Reshaping an antibody interface against ribosomal protein uL24

A proline sits in a loop of uL24, a protein of the bacterial large ribosomal subunit, offering its nonpolar ring to a binder. Our starting design, an antibody Fv, settles against it and reaches across the neighboring strands. Every structure and binding outcome here comes from computation, not measurement.

Target: MALHVKKGDTVQIIAGDHKGQSGKVLHVYPDKNMVVVQGQNLVKKHVRPSRRNPQGGRISIEQPIHISKVLPVSPKSSKGTRVRYSQGPDGSKKRVTVDGAEIGTVKKAK

Starting design: VH: QVQLVQSGAEVKKPGASVKVSCKASGYTFTTYKIHWVRQAPGQGLEYMGWINPRNGITNYAQKFQGRVTMTRDTSISTVYMEVRRLRSDDTAVYYCATQRGLIFVWGQGTLVTVSS VL: DIVMTQSPSSLSASVGDRVTITCRASQNLNFVLHWYQHEPGKAPKLLIYAAKYLGGGVTSRFSGSGSGTDFTLTISTLQPEDFATYYCLQYDGLEMTFGGGTKVDIK

The predicted pose of the binder on its target:
């Protein structure tokens, strides 16, 4: 299943109360159609002191967002834009925004 | 067009506090975070943190935890950034910025001078 | 934790020179690296966004290249107004991270 976002993309929120904000995709949950976007949908949680976090306390954690609410940002427009796939001349599969910007490679050529 | 206008320069003594304002226009104020960045004389740009104007949630860079407070007043589309217990090394130009897509729109800067 | 290392920290150049500034990130940024020009007392001015796209109103003597972790800003023919400090910047949705800056001085 080919989702329109992948880990590491910069995406823009296109719906809801936070429309317009952007951030990096930290994780994709393909089975649930959810993504975690850095700095977005933050909630505070109390975390007990531990070896990894000796101070504990209240920390901010990104909650998942439904993938339909985000689009990859086009470098041409600086906005969330739909993407398509195209074959590069070297056989690679590339992600291209509908306004023509290449934003990554899905498969590398061999 | 998106614009951020900051309050004027301040001169403070060590131990005092300063509160810099940043008024936004040209967009829906609650849509984007307002970030704060400073530059001390002869130094690089230093990130301070952000406030989400919609809900007042803040994120402060570790260096500024405990000394910086950011607030907002949505009725006048304004955020405030306060630095307490000022030291001479807090002398800097303070900027607010808001993101549009991949790029930022910056305020004009506010010089805060901390001297005896 | 993203660390951005800018090189050189300063340089001296003459009007008409070609200047190249580099920025190396500790993590893959893909294309999301921006270049700003900054003069003390003024707001930072966007030059290049998303590694290679000119900011609005920016002269084409500025260009950017690179992706992933290694990025380059080039000034093809240095002009008197280009003597300033240049910063690479990234924003990941949480915090901005700046390179240490490159001061371009008149030789």
């Amino acid at each position: 299943m080919a989702l329109h976002v992948k880990k590491g993309d910069t995406v823009q929120i296109i719906a809801g109360d936070h429309k317009g904000q952007s951030g990096k995709v930290l994780h994709v949950y393909p089975d649930k159609n959810m993504v975690v976007v850095q700095g977005q949908n933050l909630v505070k949680k109390h975390v007990r002191p531990s070896r990894r976090n000796p101070q504990g306390g209240r920390i901010s954690i990104e909650q998942p967002i439904h993938i339909s609410k985000v689009l990859p940002v086009s470098p041409k427009s600086s906005k969330g834009t739909r993407v398509r796939y195209s074959q590069g001349p070297d056989g690679s599969k590339k992600r291209v925004t509908v306004d023509g910007a290449e934003i990554g490679t899905v498969k590398k050529a061999k | 067009q998106v614009q951020l206008v900051q309050s004027g320069a301040e001169v403070k003594k060590p131990g005092a506090s300063v509160k810099v304002s940043c008024k936004a226009s040209g967009y829906t104020f609650t849509t984007y975070k307002i970030h704060w960045v400073r530059q001390a004389p002869g130094q690089g740009l230093e990130y301070m943190g952000w406030i989400n104007p919609r809900n007042g949630i803040t994120n402060y860079a570790q260096k500024f935890q405990g000394r910086v407070t950011m607030t907002r007043d949505t009725s006048i589309s304004t955020v405030y950034m306060e630095v307490r217990r000022l030291r001479s090394d807090d002398t800097a130009v303070y900027y607010c910025a808001t993101q549009r897509g991949l790029i930022f729109v910056w305020g004009q800067g506010t010089l805060v001078t901390v001297s005896s | 934790d993203i660390v951005m290392t800018q090189s050189p920290s300063s340089l001296s150049a003459s009007v008409g020179d070609r200047v190249t500034i580099t920025c190396r990130a500790s993590q893959n940024l893909n294309f999301v690296l921006h270049w700003y020009q900054h003069e003390p007392g003024k707001a930072p001015k966007l030059l290049i966004y998303a590694a290679k796209y000119l900011g609005g109103g920016v002269t084409s003597r500025f260009s950017g290249s690179g992706s992933g972790t290694d990025f380059t800003l080039t000034i093809s023919t240095l002009q008197p107004e280009d003597f300033a400090t240049y910063y690479c910047l990234q924003y990941d949705g949480l915090e901005m991270t700046f390179g240490g800056g490159t001061k371009v001085d008149i030789k």

Binder residues carry H: or L: for the heavy or light chain, and target residues have no prefix. Numbering runs sequentially along each chain. Each candidate is built from and compared with the reference, the best design so far.

Following H:Y32N, L:F31N and L:Y49I, the first candidate is predicted to bind more weakly. Three aromatic rings disappear: H:N32 only grazes G20, L:N31 lets go of P75 and I103, and L:I49 trades a hydrogen bond to the K76 backbone for contact with P75. H:Q99 also loses its hydrogen bond to S22, and gains elsewhere apparently cannot compensate.

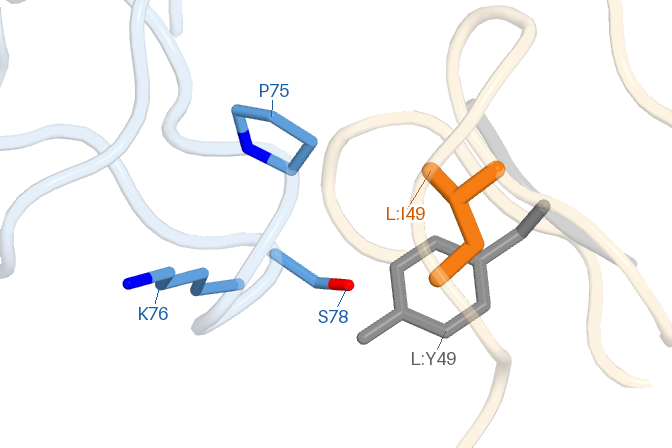
L:Y49I beside P75, K76 and S78, with the old side chain gray, the new one orange and target residues blue. Each close-up shows one of several predicted models, with close polar atoms joined by dashes; some don't hold up in repeat predictions, and the text doesn't count them.

For H:Q99M, H:L102T and L:G93D, predicted binding heads sharply downward. No reliable pose emerges, so only the old contacts offer clues. Methionine cannot replicate the glutamine's bond to S22, threonine offers V73 less nonpolar surface, and aspartate may crowd the space near Q38 and G39.

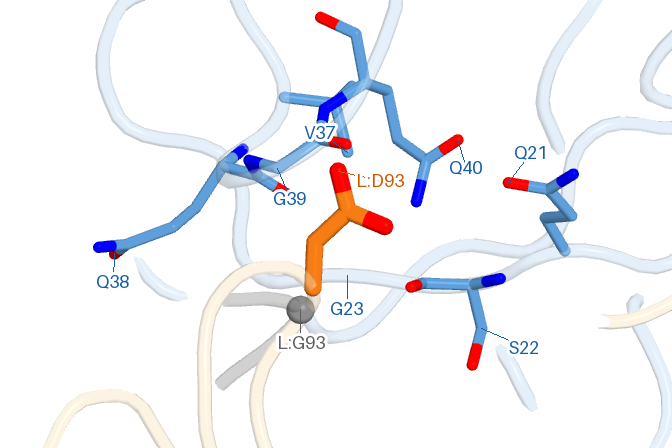
L:G93D laid onto the reference pose, near S22, G23, Q38 and G39.

Together, H:Q99L, L:Y53F and L:L94I seem to diminish predicted affinity greatly, leaving the binder's placement uncertain. The light chain substitutions are chemically modest, though they alter residues resting on P75, K76 and Q38. Removing the polar partner of S22 is a plausible cause.

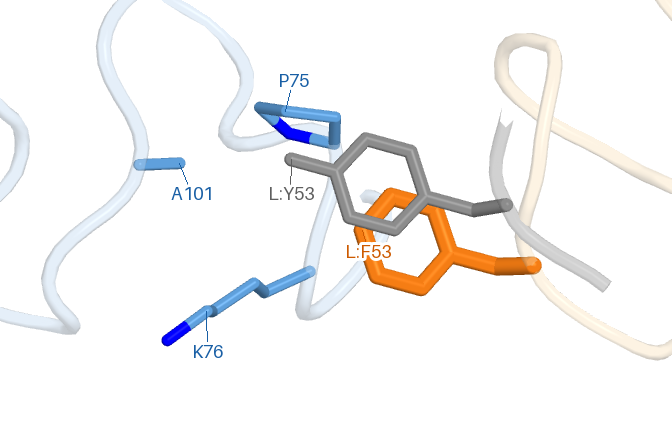
L:Y53F with P75, K76 and A101.

After H:K33Q, L:F31Y and L:V32A, the binder is expected to hold the target more weakly. L:Y31 keeps its packing and adds a hydrogen bond to the V73 backbone, while L:A32, like the valine, only brushes T10. However, the bonds from H:K33 to the G39 backbone and from H:Q99 to S22 vanish, probably outweighing that gain.

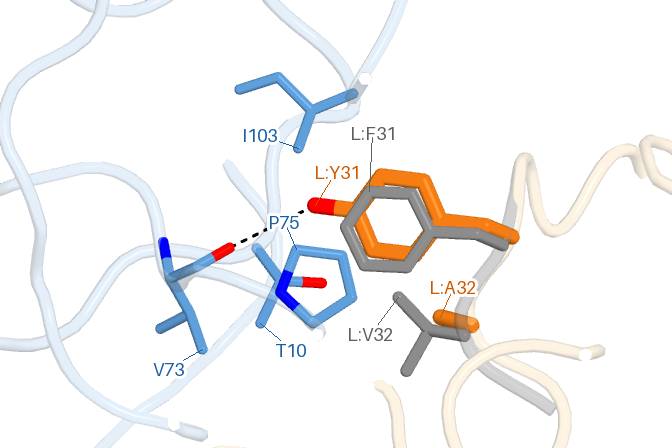
L:F31Y and L:V32A with T10, V73, P75 and I103.

With H:R54Y, H:I103H and L:D92Q, the direction of predicted binding is upward. Where arginine simply lay against D17, H:Y54 hydrogen bonds to it and also contacts H18. L:Q92 keeps the backbone-to-backbone bond with K24 and shifts its packing from Q38 to K24, while H:H103 stays marginal near S78. Nearby, H:T31 meets H18, H:Y32 meets Q21 and L:V32 meets T10, suggesting a closer fit for both chains. This candidate becomes the reference.

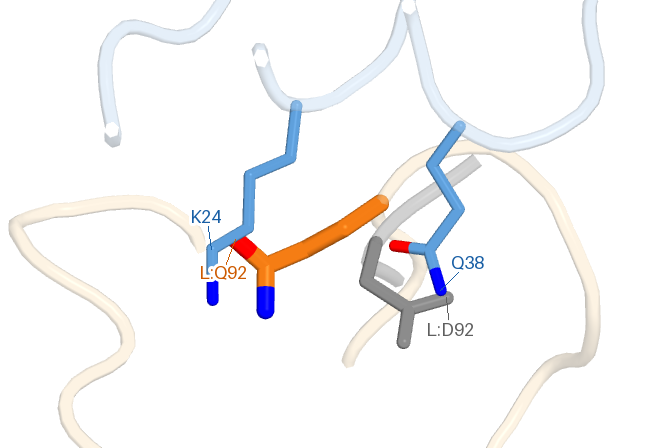
L:D92Q with K24 and Q38.

H:Y32Q, H:N52M and H:Y54V appear to enhance modelled affinity. The asparagine hardly reached H18, but the longer, flexible H:M52 lies against both H18 and Q21. H:K33 gains contact with Q21, and H:T31 shifts from H18 to D17. This packing may repay two losses: H:Q32 only skims G20 and Q21, and H:V54 touches D17 without the tyrosine's hydrogen bond or H18 contact. All three substitutions carry forward into the new reference.

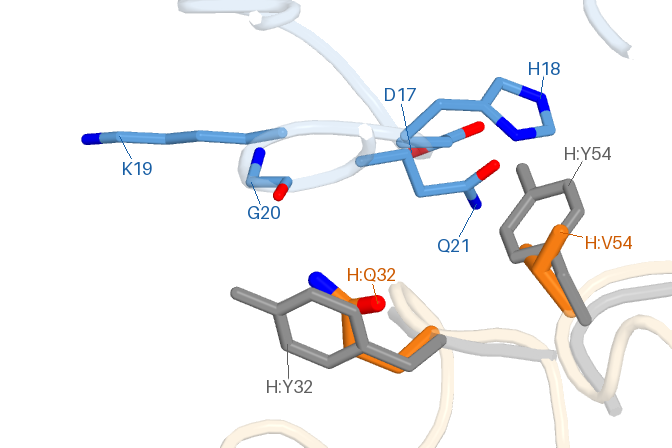
H:Y32Q and H:Y54V along the target stretch from D17 to Q21.

Following H:T30K, L:N30Y and L:Q92W, computed binding is far weaker. The first two positions are peripheral before and after. L:W92 keeps the K24 contacts and adds a hydrogen bond to T10, but L:V32 loses T10 and H:Q99 loses its bond to S22. The bulky indole may be nudging the interface out of register.

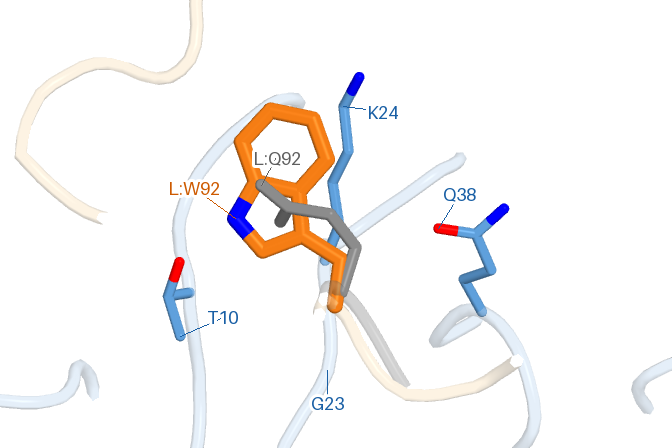
L:Q92W with T10, G23, K24 and Q38.

For H:K33W, H:Q99R and L:F31L, the binding prediction points steeply down. The complex has no dependable arrangement to inspect. The side chains that bonded to G39 and S22 both become larger and may no longer fit, while the aromatic ring against P75 and I103 is gone.

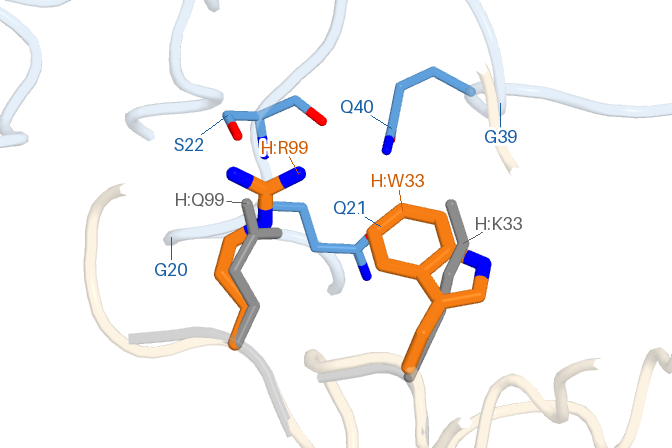
H:K33W and H:Q99R laid onto the reference pose, near Q21, S22 and G39.

H:T31N, L:G93A and L:L94I seem to cut predicted affinity severely. H:N31 loses the threonine's packing on D17 and its backbone hydrogen bond to Q21, and H:K33, H:M52 and H:V54 each shed contact with that stretch. L:A93 now touches Q38, and L:I94 does so as the leucine did. Small substitutions apparently suffice to loosen the heavy chain's hold.

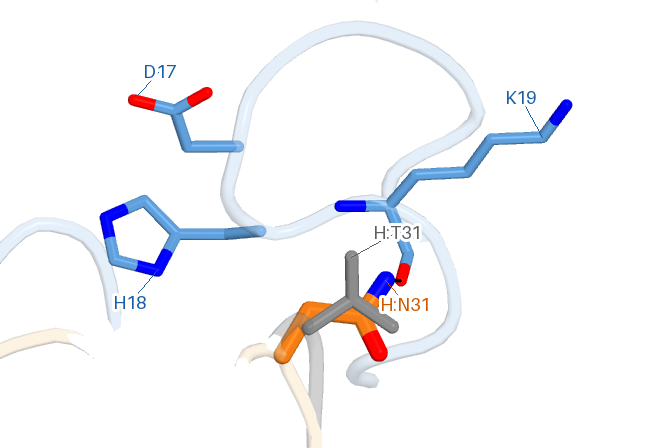
H:T31N with D17, H18 and K19.

After H:G101E, H:L102E and L:L94I, the binder is predicted to bind much more weakly, and no trustworthy pose is found. In the reference, H:G101 merely skirts S22 and S78, while H:L102 rests on V73 and S78. Burying two carboxylates there is probably costly, although L:L94I, beside Q38, may contribute.

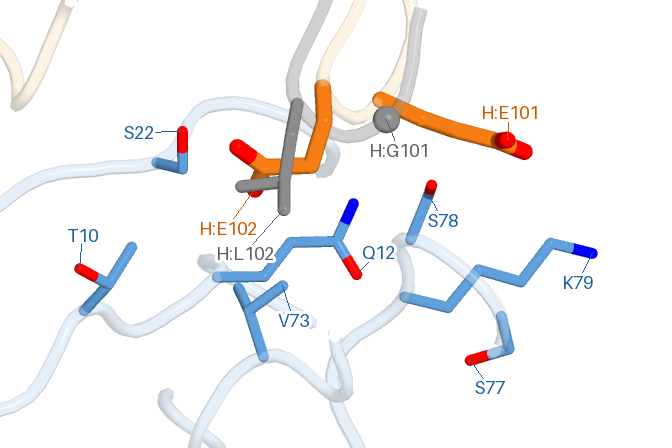
H:G101E and H:L102E with S22, V73, S78 and K79.

With L:F31Y, L:V32R and L:Y49F, expected binding moves far downward. Again the pose is unresolved. A long, charged arginine may not fit where valine meets T10, and phenylalanine lacks the hydroxyl needed to bond to the K76 backbone.

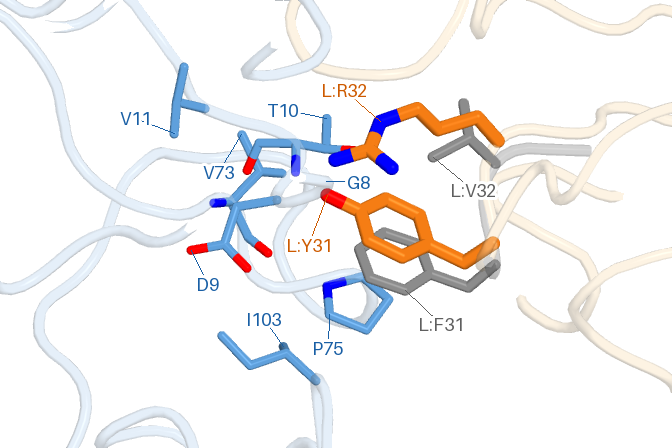
L:F31Y and L:V32R laid onto the reference pose, near T10, V73, P75 and I103.

L:F31Y, L:Y53I and L:Q92A appear to diminish computed affinity. The binder adopts a different pose, in which L:Y31 still covers P75 and I103. L:I53 gives up the tyrosine's packing on P75 and K76, and L:A92 loses both packing and the backbone bond with K24. Alanine can form that bond in principle, so its loss probably reflects the shift.

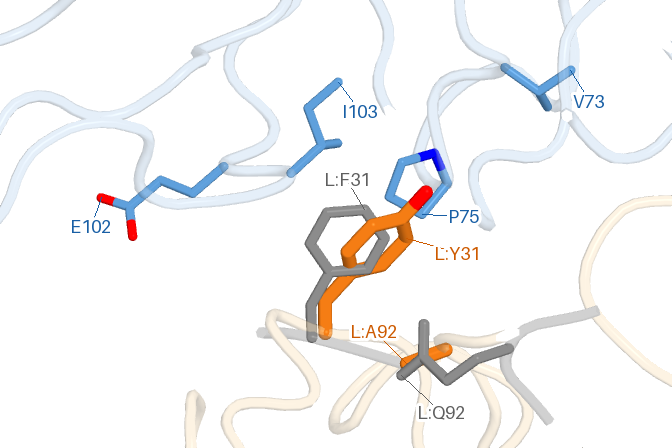
L:F31Y and L:Q92A, with the old binder laid onto the new pose and V73, P75, E102 and I103 drawn.

Following H:T31Q, H:G101F and L:Y49W, the binder is predicted to bind about as strongly as before. H:Q31 keeps the backbone bond to Q21 and exchanges D17 packing for a hydrogen bond to the G16 backbone. H:F101 gains contact with S78 and K79, but L:W49 loses the K76 bond and H:K33 slips off Q21. Gains and losses may cancel, and the reference stays.

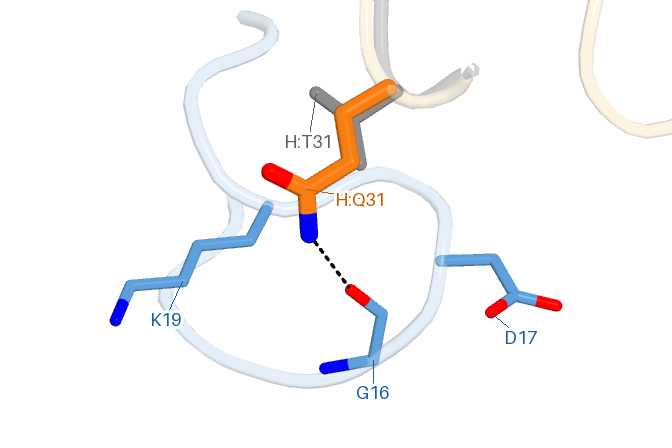
H:T31Q with G16, D17 and K19.

For H:T31Q, H:I57L and L:F31M, modelled binding shows no clear movement. H:Q31 again bonds to G16 and Q21, this time retaining D17, and H:L57 settles onto L42, which isoleucine scarcely reached. Against that, L:M31 holds P75 but not I103, and H:K33 loses Q21. None of these substitutions is kept.

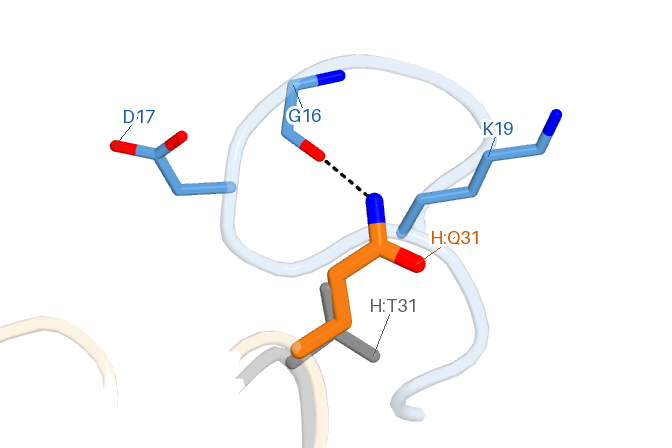
H:T31Q beside G16, D17 and K19.

H:K33P, H:G101R and H:H103W seem to lower predicted affinity greatly. H:R101 hydrogen bonds to S78 and the S77 backbone, and H:W103 leans on S78, but the arginine sits close to the equally positive K79. H:P33 abandons Q21 and G39, H:M52 loses Q21, and the bonds to S22 and K24 break. New contacts on one loop apparently cannot replace those across the site.

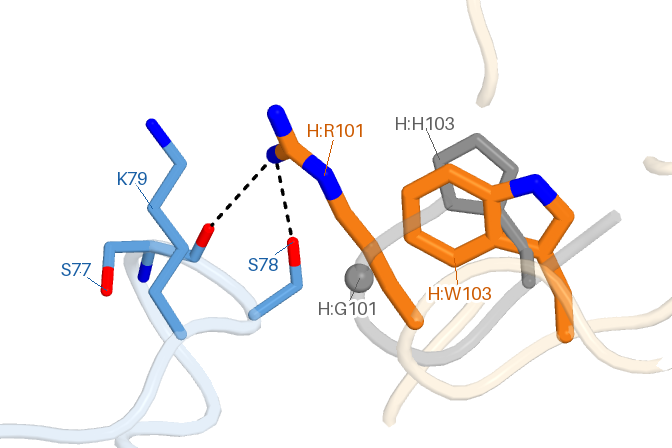
H:G101R and H:H103W with S77, S78 and K79.

After H:L102K, L:N28T and L:V32L, expected binding is far weaker, with no credible pose. L:N28 had little contact to lose. Likelier causes are the charge introduced where leucine met V73, or the larger side chain facing T10.

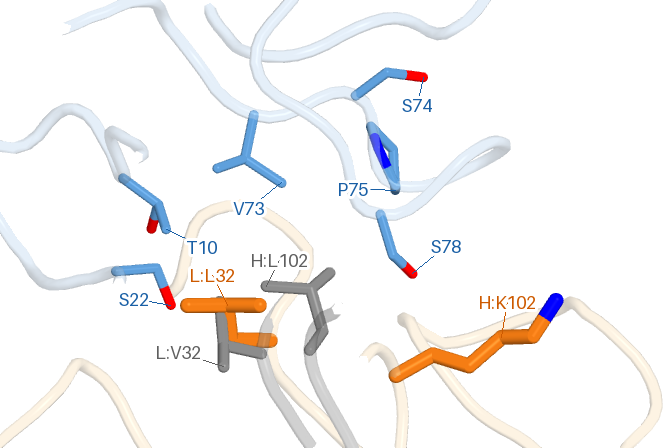
H:L102K and L:V32L with T10, S22, V73 and S78.

The best design overall is the sixth candidate, which differs from the start by H:Y32Q, H:N52M, H:R54V, H:I103H and L:D92Q. It is predicted to bind far better than the starting design, with moderate confidence in its modelled interface.

Final design: VH: QVQLVQSGAEVKKPGASVKVSCKASGYTFTTQKIHWVRQAPGQGLEYMGWIMPVNGITNYAQKFQGRVTMTRDTSISTVYMEVRRLRSDDTAVYYCATQRGLHFVWGQGTLVTVSS VL: DIVMTQSPSSLSASVGDRVTITCRASQNLNFVLHWYQHEPGKAPKLLIYAAKYLGGGVTSRFSGSGSGTDFTLTISTLQPEDFATYYCLQYQGLEMTFGGGTKVDIK

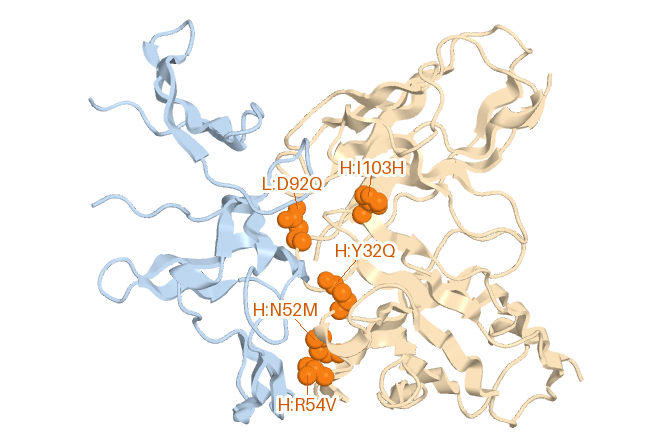
The final complex, with the target pale blue, the binder pale orange and side chains that differ from the start as orange spheres.

What does uL24 want from a binder? Substitutions always come in groups here, so single-position preferences are inferences. The predictions favor a polar center, with H:Q99 bonding to S22 and H:K33 to the G39 backbone, flanked by backbone bonds from H:T31 to Q21 and L:Q92 to K24. Around it they favor nonpolar packing: H:M52 on H18 and Q21, H:V54 on D17, H:L102 on V73, a compact L:V32 on T10, and the rings of L:F31 and L:Y53 on P75. H:W50 covers L42 but is never varied.

The predictions tolerate H:T31Q, H:I57L, H:G101F, L:F31M and L:Y49W in the combinations tried. They disfavor candidates that replace H:K33 or H:Q99, make H:L102 polar, put charge at H:G101, enlarge L:V32 or L:G93, or include L:L94I. Above all, they favor keeping the central hydrogen bonds over adding new ones around the edge.